# Designing a minibinder against a Mesorhizobium soli aminotransferase domain protein

A phenylalanine in a loop of the target offered a binder two things: an aromatic ring to lean on and a backbone to hydrogen-bond with. It belongs to an aminotransferase class I/class II large domain-containing protein from Mesorhizobium soli, and the sequence used may cover just one domain. All structures and outcomes here were computed by prediction, and none was measured.

Target sequence: MLGQRVATLALQQEKRAYIVARNRALLARNVERLSAWIEAHTPMFHWIAPQAGAMAFLRYNLPIPSEELSRRLRETQSVFVVAGSWFGLDGHLRLGIGGDPDHFAEALRRIELFLAQEFSERA

Starting minibinder, 83 residues: SEKRREALKEAEEYLPDLKNIAIEKMKKNGEKDPTPVQGYPPAEPFWDEKTGKVKVKIYLTPPYPPNPKYEIEEFEDILEYLQ

A model of the two together, with the target as the first chain:
Amino acid sequence: MLGQRVATLALQQEKRAYIVARNRALLARNVERLSAWIEAHTPMFHWIAPQAGAMAFLRYNLPIPSEELSRRLRETQSVFVVAGSWFGLDGHLRLGIGGDPDHFAEALRRIELFLAQEFSERA
Amino acid sequence: SEKRREALKEAEEYLPDLKNIAIEKMKKNGEKDPTPVQGYPPAEPFWDEKTGKVKVKIYLTPPYPPNPKYEIEEFEDILEYLQ
Repeated sequence: MLGQRVATLALQQEKRAYIVARNRALLARNVERLSAWIEAHTPMFHWIAPQAGAMAFLRYNLPIPSEELSRRLRETQSVFVVAGSWFGLDGHLRLGIGGDPDHFAEALRRIELFLAQEFSERA
Repeated sequence: SEKRREALKEAEEYLPDLKNIAIEKMKKNGEKDPTPVQGYPPAEPFWDEKTGKVKVKIYLTPPYPPNPKYEIEEFEDILEYLQ
């Protein structure tokens, strides 16, 4: 019984260590992808480096308040971003970057589609 | 306190898994297009002063104002689920 409990605890710790390591790798991949994405869209977006956890703050040069930009992204592309006005900085967005890298890549692609549809040159 | 800070730091290591749980619950609540990027935290770990434990607010609807729906679960129960 005691030996079985010790083995059980060791297996639990191994699983937790695996999950934590995997999650840190997911974040690193998303940071790399976002960095490349921001560079490709210069000077439309400027990234304010992530501080702690899985959040990225972007400043944008689009002629639209952040609350309206956030709403349109949600309504047209199902991309959820926090409007900068919620944290006192209009002209900014906050992105969650701690999720699945394929989901994050898709979200960036949808933001790109939104920009092409809404802020392309005049028709 | 230091104990609160350490416990919350541990829970933050699981944020991707907490987000996935919230996304699955949103799908069951009728969300058709599970959004891959979320600037709002769909799952929020917090310290419960009454019990001295970490709990997690897990959103069942997109966490936009005014009145998103959520559940509260114990972080330790989530850890058992993940294993």

The binder's first helix lay against the target helix bearing I19, V20 and N23, while binder loops surrounded that phenylalanine, F80. Each trial applied swaps to the best design so far, called the parent, and was compared with it. Swap positions always refer to the binder.

## Trial 1

Probably, swapping P to A at position 16, P to I at 36 and Y to D at 64 left the binder holding the target far less tightly in the model. No reliable pose emerged, and the parent stayed. Binder P16 had rested on target N23, and binder Y64 on target R74 and F80, while position 36 had no stable partner. Aspartate might pair with an arginine, but cannot replace a ring's broad surface.

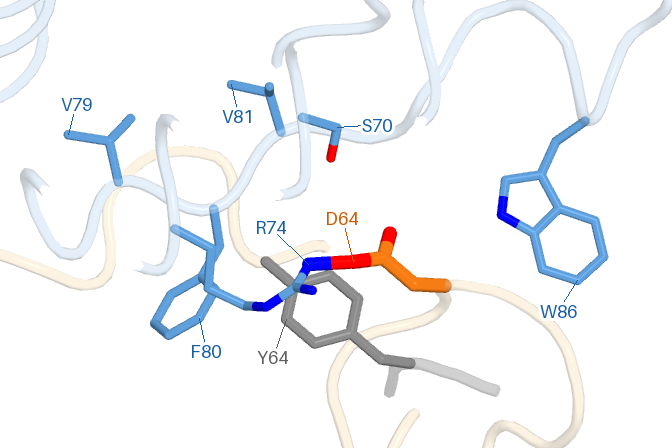
Y to D at position 64 near target R74, F80 and W86, with the old side chain gray, the new one orange and target residues blue. The close-ups each come from a single predicted structure, whose polar contacts are dashed; the text counts only contacts that most of the models share.

## Trial 2

For predicted binding, swapping E to Y at position 13, D to T at 33 and P to H at 36 was detrimental, so the parent was kept. The new tyrosine still touched target V20 and N23, but traded glutamate's salt bridge to target R24 for a hydrogen bond and packing. Threonine lost aspartate's links to target S78 and R110. Histidine reached R110, and binder E76 paired with target R16, but these gains apparently did not cover the losses.

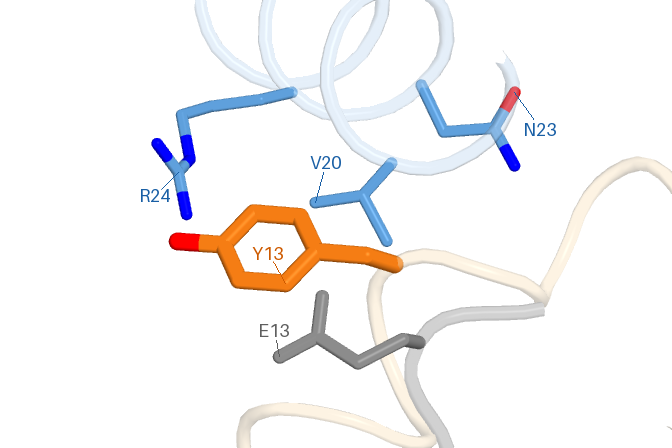
E to Y at position 13 beside target V20, N23 and R24.

## Trial 3

The variant with K to I at position 19, Y to H at 40 and L to G at 82, modelled with the target, seemed a much weaker binder. It had no dependable pose and was dropped. Binder Y40 had lain against target V82, whereas K19 and L82 only grazed the target. A smaller ring and a helix-loosening glycine are both plausible costs.

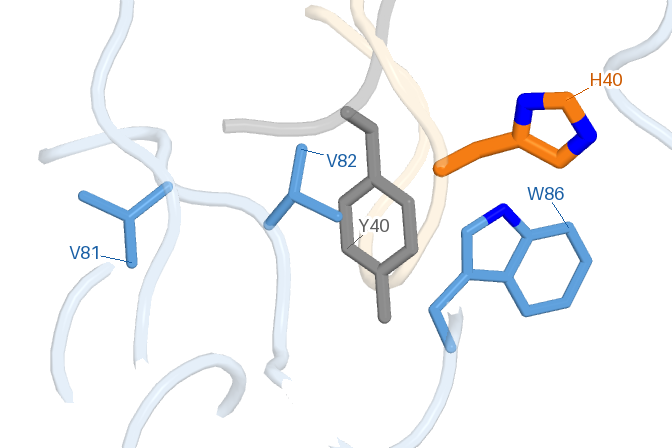
Y to H at position 40 near target V81, V82 and W86.

## Trial 4

Swapping T to G at position 35 and P to I at 36 probably tightened modelled binding, and this design became the parent. Proline had made no lasting contact, but isoleucine nestled against target S78, V79, E106, A107 and R110. Its branched hydrocarbon suits valine, alanine and the aliphatic stems of charged residues. Glycine only brushed target H103, though its flexibility may have helped the loop settle. The isoleucine had also been in trial 1, so it was not enough in every setting.

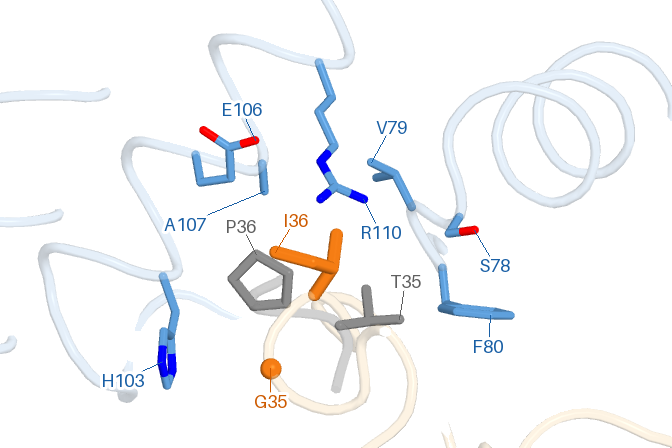
P to I at position 36 and T to G at 35, with target S78, V79, H103, E106, A107 and R110.

## Trial 5

For binding, swapping E to T at position 13, D to G at 33 and Y to V at 64 was predicted to be severely detrimental. The pose became uncertain, and the parent stood. The swaps removed the acids that had paired with target R24 and R110, along with the ring lying on target R74 and F80. Any of these could have mattered.

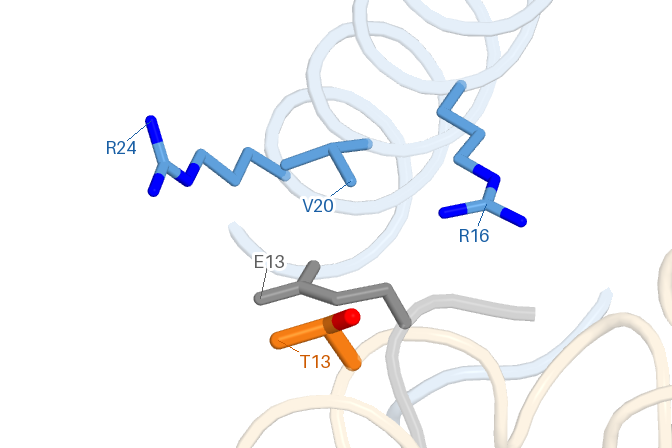
E to T at position 13 near target R16, V20 and R24.

## Trial 6

Modelled in complex, the variant with G to P at position 35 and Q to F at 38 appeared a weaker binder and was set aside. Binder Q38 had formed backbone hydrogen bonds with target F80 and G96. Phenylalanine leaned on target H103 and A107 without those bonds. Binder D33 also lost target R110, and binder I36 lost target V79 and A107. Proline made no stable contact, and its rigidity may have distorted the loop.

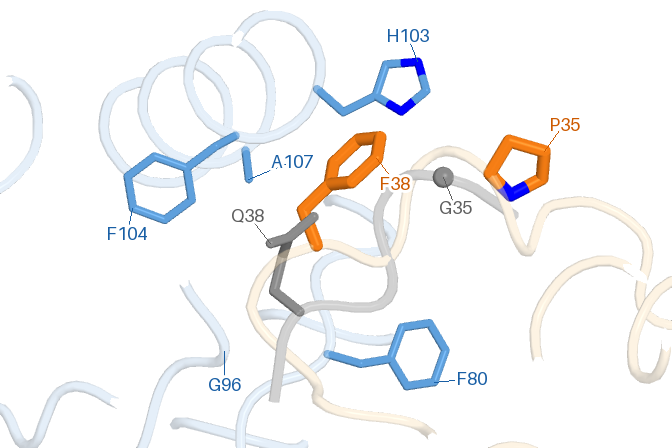
Q to F at position 38 and G to P at 35, with target F80, G96, H103 and A107.

## Trial 7

In all likelihood, swapping K to W at position 19, N to E at 67 and E to S at 74 left the modelled binder gripping more tightly. All three were carried forward. Lysine had only skimmed target G99, whereas tryptophan spread over target A54, M55, G96, G98 and G99. Glycines leave backbone exposed, making room for a large, flat ring. Positions 67 and 74 had no steady contact before or after, so tryptophan is the likeliest cause, although it was not tested alone.

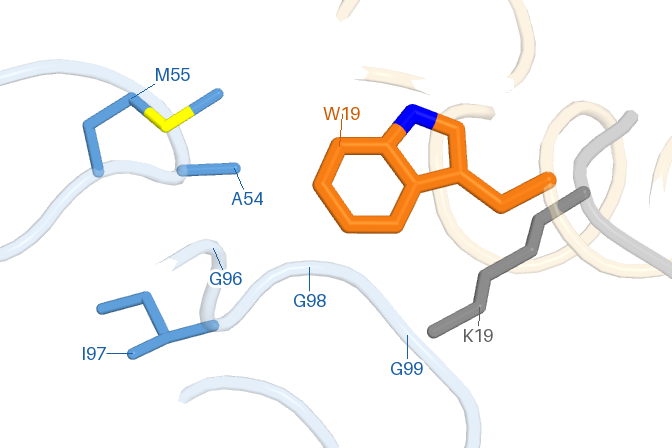
K to W at position 19 among target A54, M55, G96, G98 and G99.

## Trial 8

For computed binding, swapping W to Y at position 19 and D to Y at 33 was very harmful, and the parent remained. Neither tyrosine found a stable partner, so both the tryptophan's packing and the salt bridge to target R110 vanished. The binder shifted, gaining some contacts while binder Y40 left target F80. Tyrosine may be too small for the glycine-rich patch, but the lost charge clouds that reading.

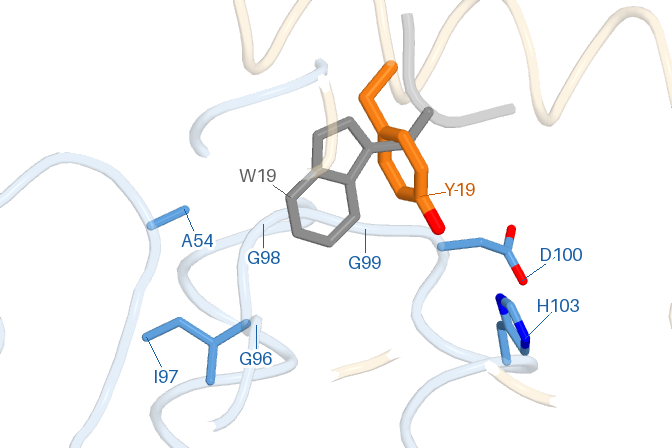
W to Y at position 19 near target A54, G96, G98 and G99.

## Trial 9

The variant with D to W at position 17, G to Y at 35 and L to E at 79 looked a far weaker binder in the model and was discarded. Aspartate had made a salt bridge to target R22 and a hydrogen bond to N23, while tryptophan simply lay on target I19. The tyrosine met target H103 and the glutamate paired with target R16, but binder I36 lost target V79, E106 and A107. The new contacts seem to have been worth less than those displaced.

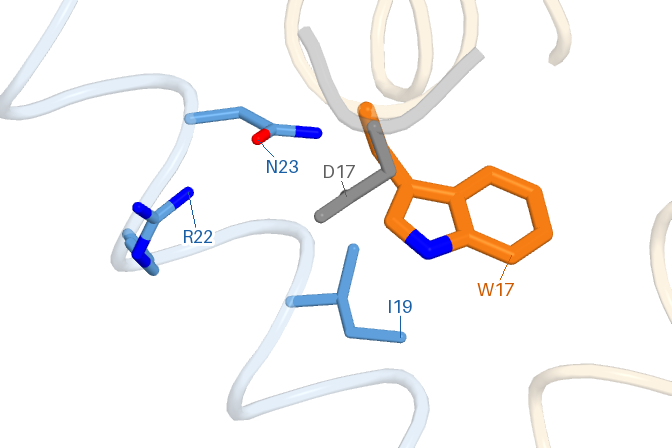
D to W at position 17 beside target I19, R22 and N23.

## Trial 10

Swapping E to H at position 13, Y to F at 64 and L to W at 82 probably loosened predicted binding greatly. With no trustworthy pose, the parent was retained. Histidine lacks the negative charge that matched target R24. Phenylalanine kept the ring that had lain on target R74 and F80 but lost its hydroxyl, and tryptophan added bulk where leucine had just reached target I19.

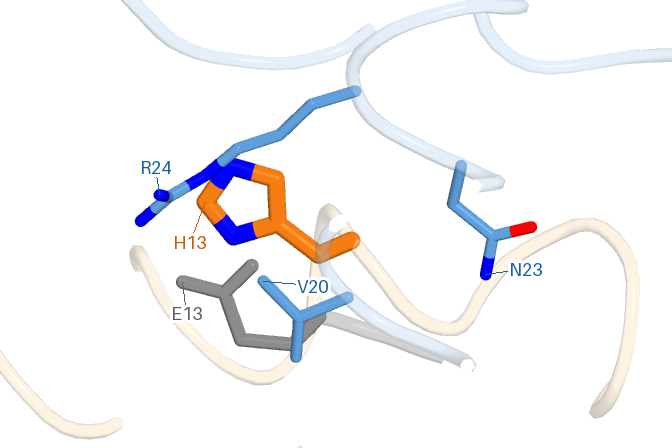
E to H at position 13 beside target V20, N23 and R24.

## Trial 11

For binding, swapping L to I at position 15, Y to R at 40 and E to R at 80 was computed to be strongly detrimental, leaving the parent in place. Binder Y40 had covered target F80, V81 and V82, a nonpolar stretch ill suited to a charged side chain, and arginine made only glancing contacts. Isoleucine settled against target A54, while position 80 had no firm partner. The pose moved, pulling binder W19 off target M55 and binder I36 off target V79 and R110.

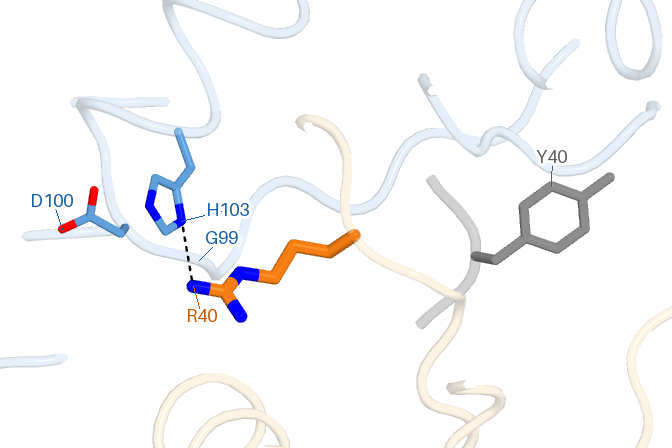
Y to R at position 40 near target G99, D100 and H103, with the old binder superimposed on the new pose.

## Trial 12

Modelled with the target, the variant with G to S at position 35, Q to F at 38 and Q to N at 83 seemed about as good a binder as the parent, which stayed. Serine brushed target H103 as glycine had. Phenylalanine rested on target H103 and A107, bonding through its backbone to target G96 in place of F80 and V81. Asparagine lost a hydrogen bond to target K15. Tolerance of phenylalanine here casts suspicion on the proline in trial 6, though the parents differed.

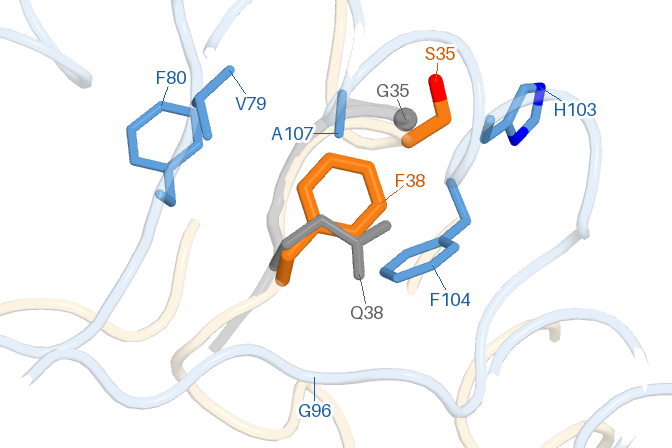
Q to F at position 38 and G to S at 35, with target F80, G96, H103 and A107.

## Trial 13

Probably, swapping L to A at position 15 and Q to Y at 83 left the modelled binder attached much more loosely, and neither was kept. Alanine, like leucine, scarcely met target A54 and G98. Tyrosine preserved the backbone bond to target K15 and spread onto target Q12, R16 and I19. However, binder W19, D33 and Q38 lost contacts with target M55, R110 and F80, respectively. Extra contact at the binder's tip may have come at the expense of the central fit.

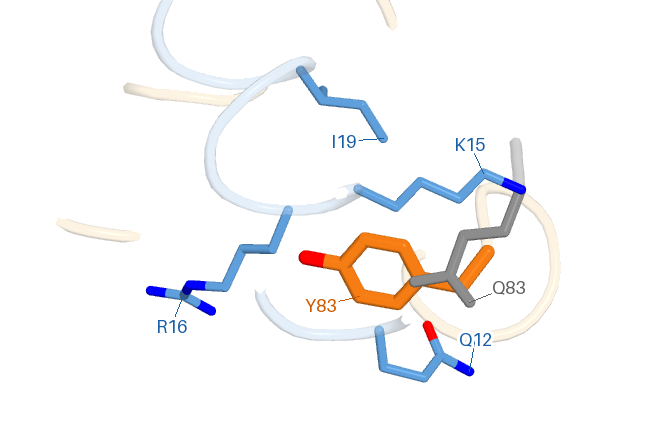
Q to Y at position 83 beside target Q12, K15, R16 and I19.

## Trial 14

For predicted binding, swapping K to E at position 9, L to I at 15 and T to E at 51 was beneficial, giving a new parent. The contacts do not explain why. Neither glutamate touched the target steadily, and isoleucine grazed target A54 and G98 as leucine had. Added negative charge might complement this arginine-rich site, but that is conjecture.

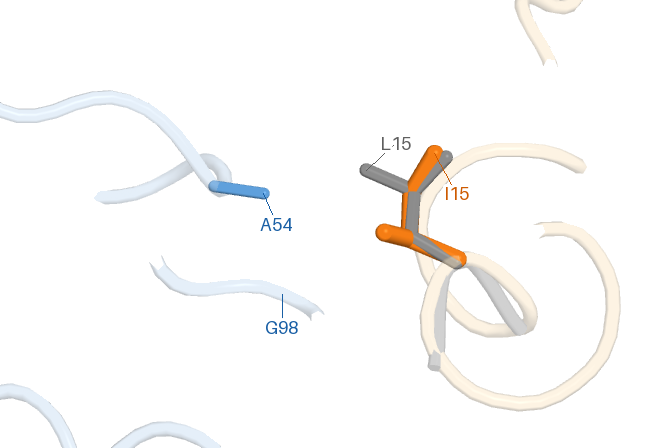
L to I at position 15 near target A54 and G98.

## Trial 15

The modelled variant with Y to F at position 14 and Q to T at 38 was seemingly a far weaker binder, so the parent held. Phenylalanine kept target I19 and added V20. Threonine retained the backbone bonds to target F80 and G96 but no longer reached F104. Binder W19, D33 and I36 lost target A54, R110 and V79, respectively. The modest local changes hardly account for the drop, which suggests a wider disturbance.

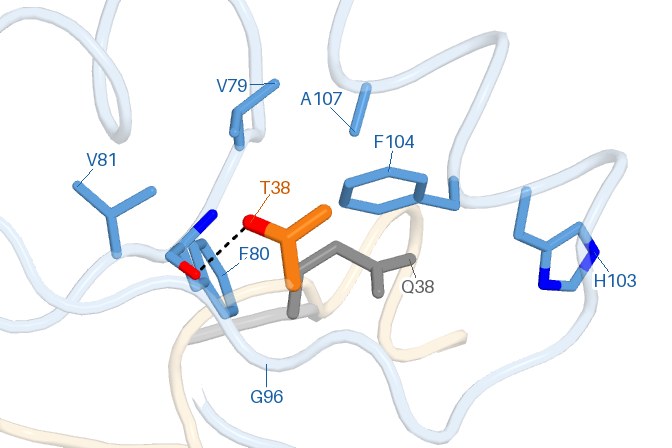
Q to T at position 38 near target F80, G96, F104 and A107.

## Trial 16

Swapping E to W at position 13, I to T at 15 and G to S at 35 most likely weakened modelled binding sharply, and the variant was dropped. Tryptophan kept the contacts with target V20 and N23 but could not form the salt bridge to R24. Threonine still just grazed target A54 and G98. Serine pressed closer to target H103, and binder I36 lost target A107. Since serine had been tolerated in trial 12, positions 13 and 15 are the stronger suspects.

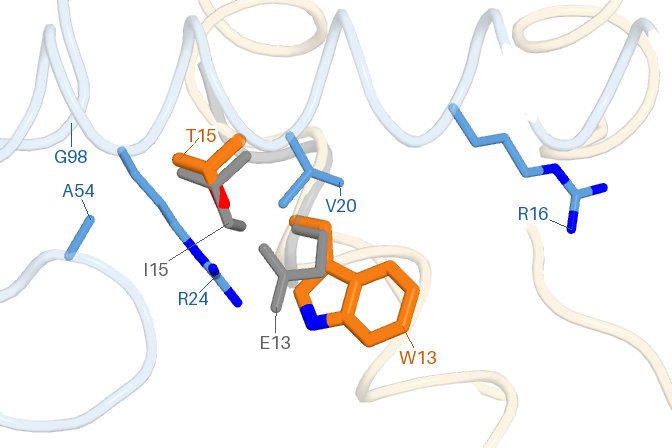
E to W at position 13 and I to T at 15, with target V20, R24, A54 and G98.

## Trial 17

For computed binding, swapping V to T at position 37 and T to N at 61 was unfavorable, and the parent stayed. Valine had leaned on target F80, whereas the more polar threonine met it through a backbone hydrogen bond. Binder Q38 lost its own bond to F80, and binder W19 and I36 lost target A54 and V79, respectively. Position 61 had no lasting contact in either form.

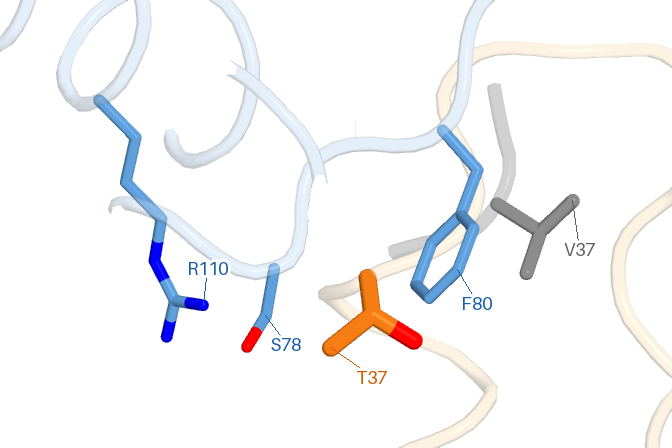
V to T at position 37 near target S78, F80 and R110, with the old binder superimposed on the new pose.

## Trial 18

The variant with E to Y at position 13, D to W at 17 and W to S at 19 seemed, when modelled, a much weaker binder. It yielded no credible pose and was not kept. The first helix had lost both the acids facing target R24 and R22 and the ring covering the glycine-rich patch, which plausibly left it little to hold on with.

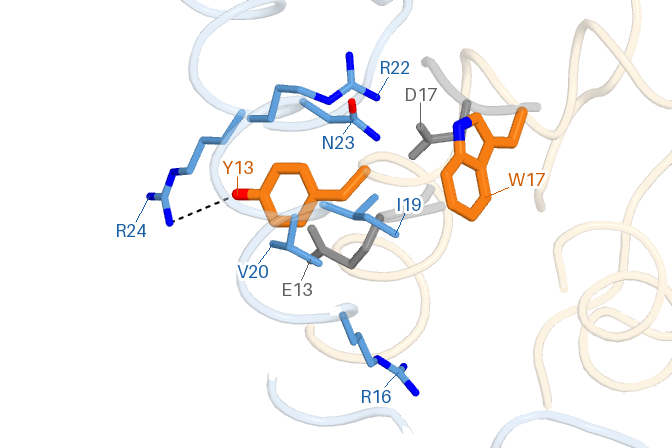
E to Y at position 13 and D to W at 17, with target I19, V20, R22, N23 and R24.

## Trial 19

Probably, swapping V to T at position 37, P to A at 65 and L to I at 82 left predicted binding about as tight as before, and the parent was unchanged. This time threonine lay on target F80 as valine had, so it alone is unlikely to explain trial 17. Position 65 remained without a steady partner. Isoleucine reached target I19, while binder Q83 lost its backbone bond to target K15.

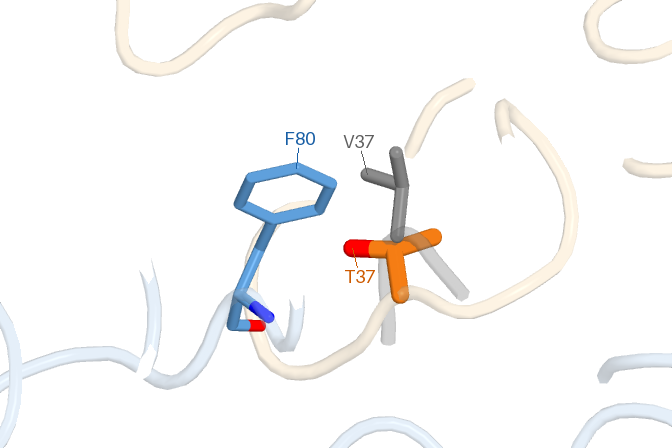
V to T at position 37 beside target F80.

## The final design

The best design came from trial 14 and was predicted to bind far better than the start, with a confidently modelled interface. It combined the swaps of trials 4, 7 and 14.

Final sequence: SEKRREALEEAEEYIPDLWNIAIEKMKKNGEKDPGIVQGYPPAEPFWDEKEGKVKVKIYLTPPYPPEPKYEIESFEDILEYLQ

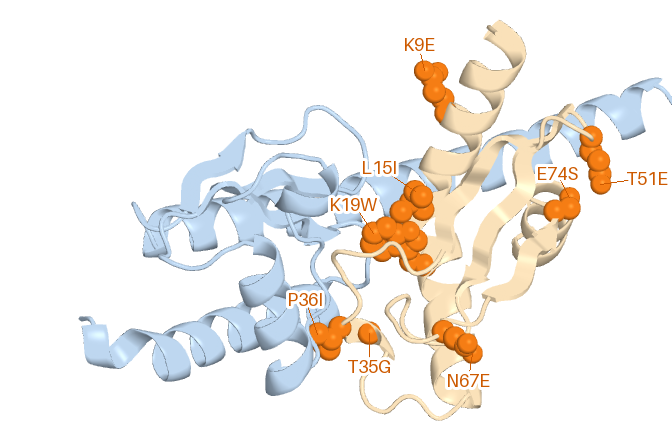
The final complex, with the target pale blue, the binder pale orange and side chains that differ from the start as orange spheres.

## What this target wants

Because swaps always came in groups, preferences at single positions are inferences. The predictions favor two nonpolar anchors on the binder: tryptophan at 19, over target A54, M55 and the nearby glycines, and isoleucine at 36, against target V79, A107 and their neighbors. They also favor acids at binder positions 13, 17 and 33, facing target R24, R22 and R110. Every variant that replaced one of these acids fared worse.

Around target F80, the models favor a binder loop whose backbone pairs with the target at positions 38 and 39, supported by tyrosines at 40 and 64. Binder position 35 did best with a small residue, and positions 37 and 38 tolerated some variation, depending on the accompanying swaps.

The predictions argue against shrinking the tryptophan, putting charge in place of the tyrosines, or trading salt bridges for aromatic bulk. New contacts tended not to help when the binder's W19, I36 or backbone pairing with target F80 lost ground.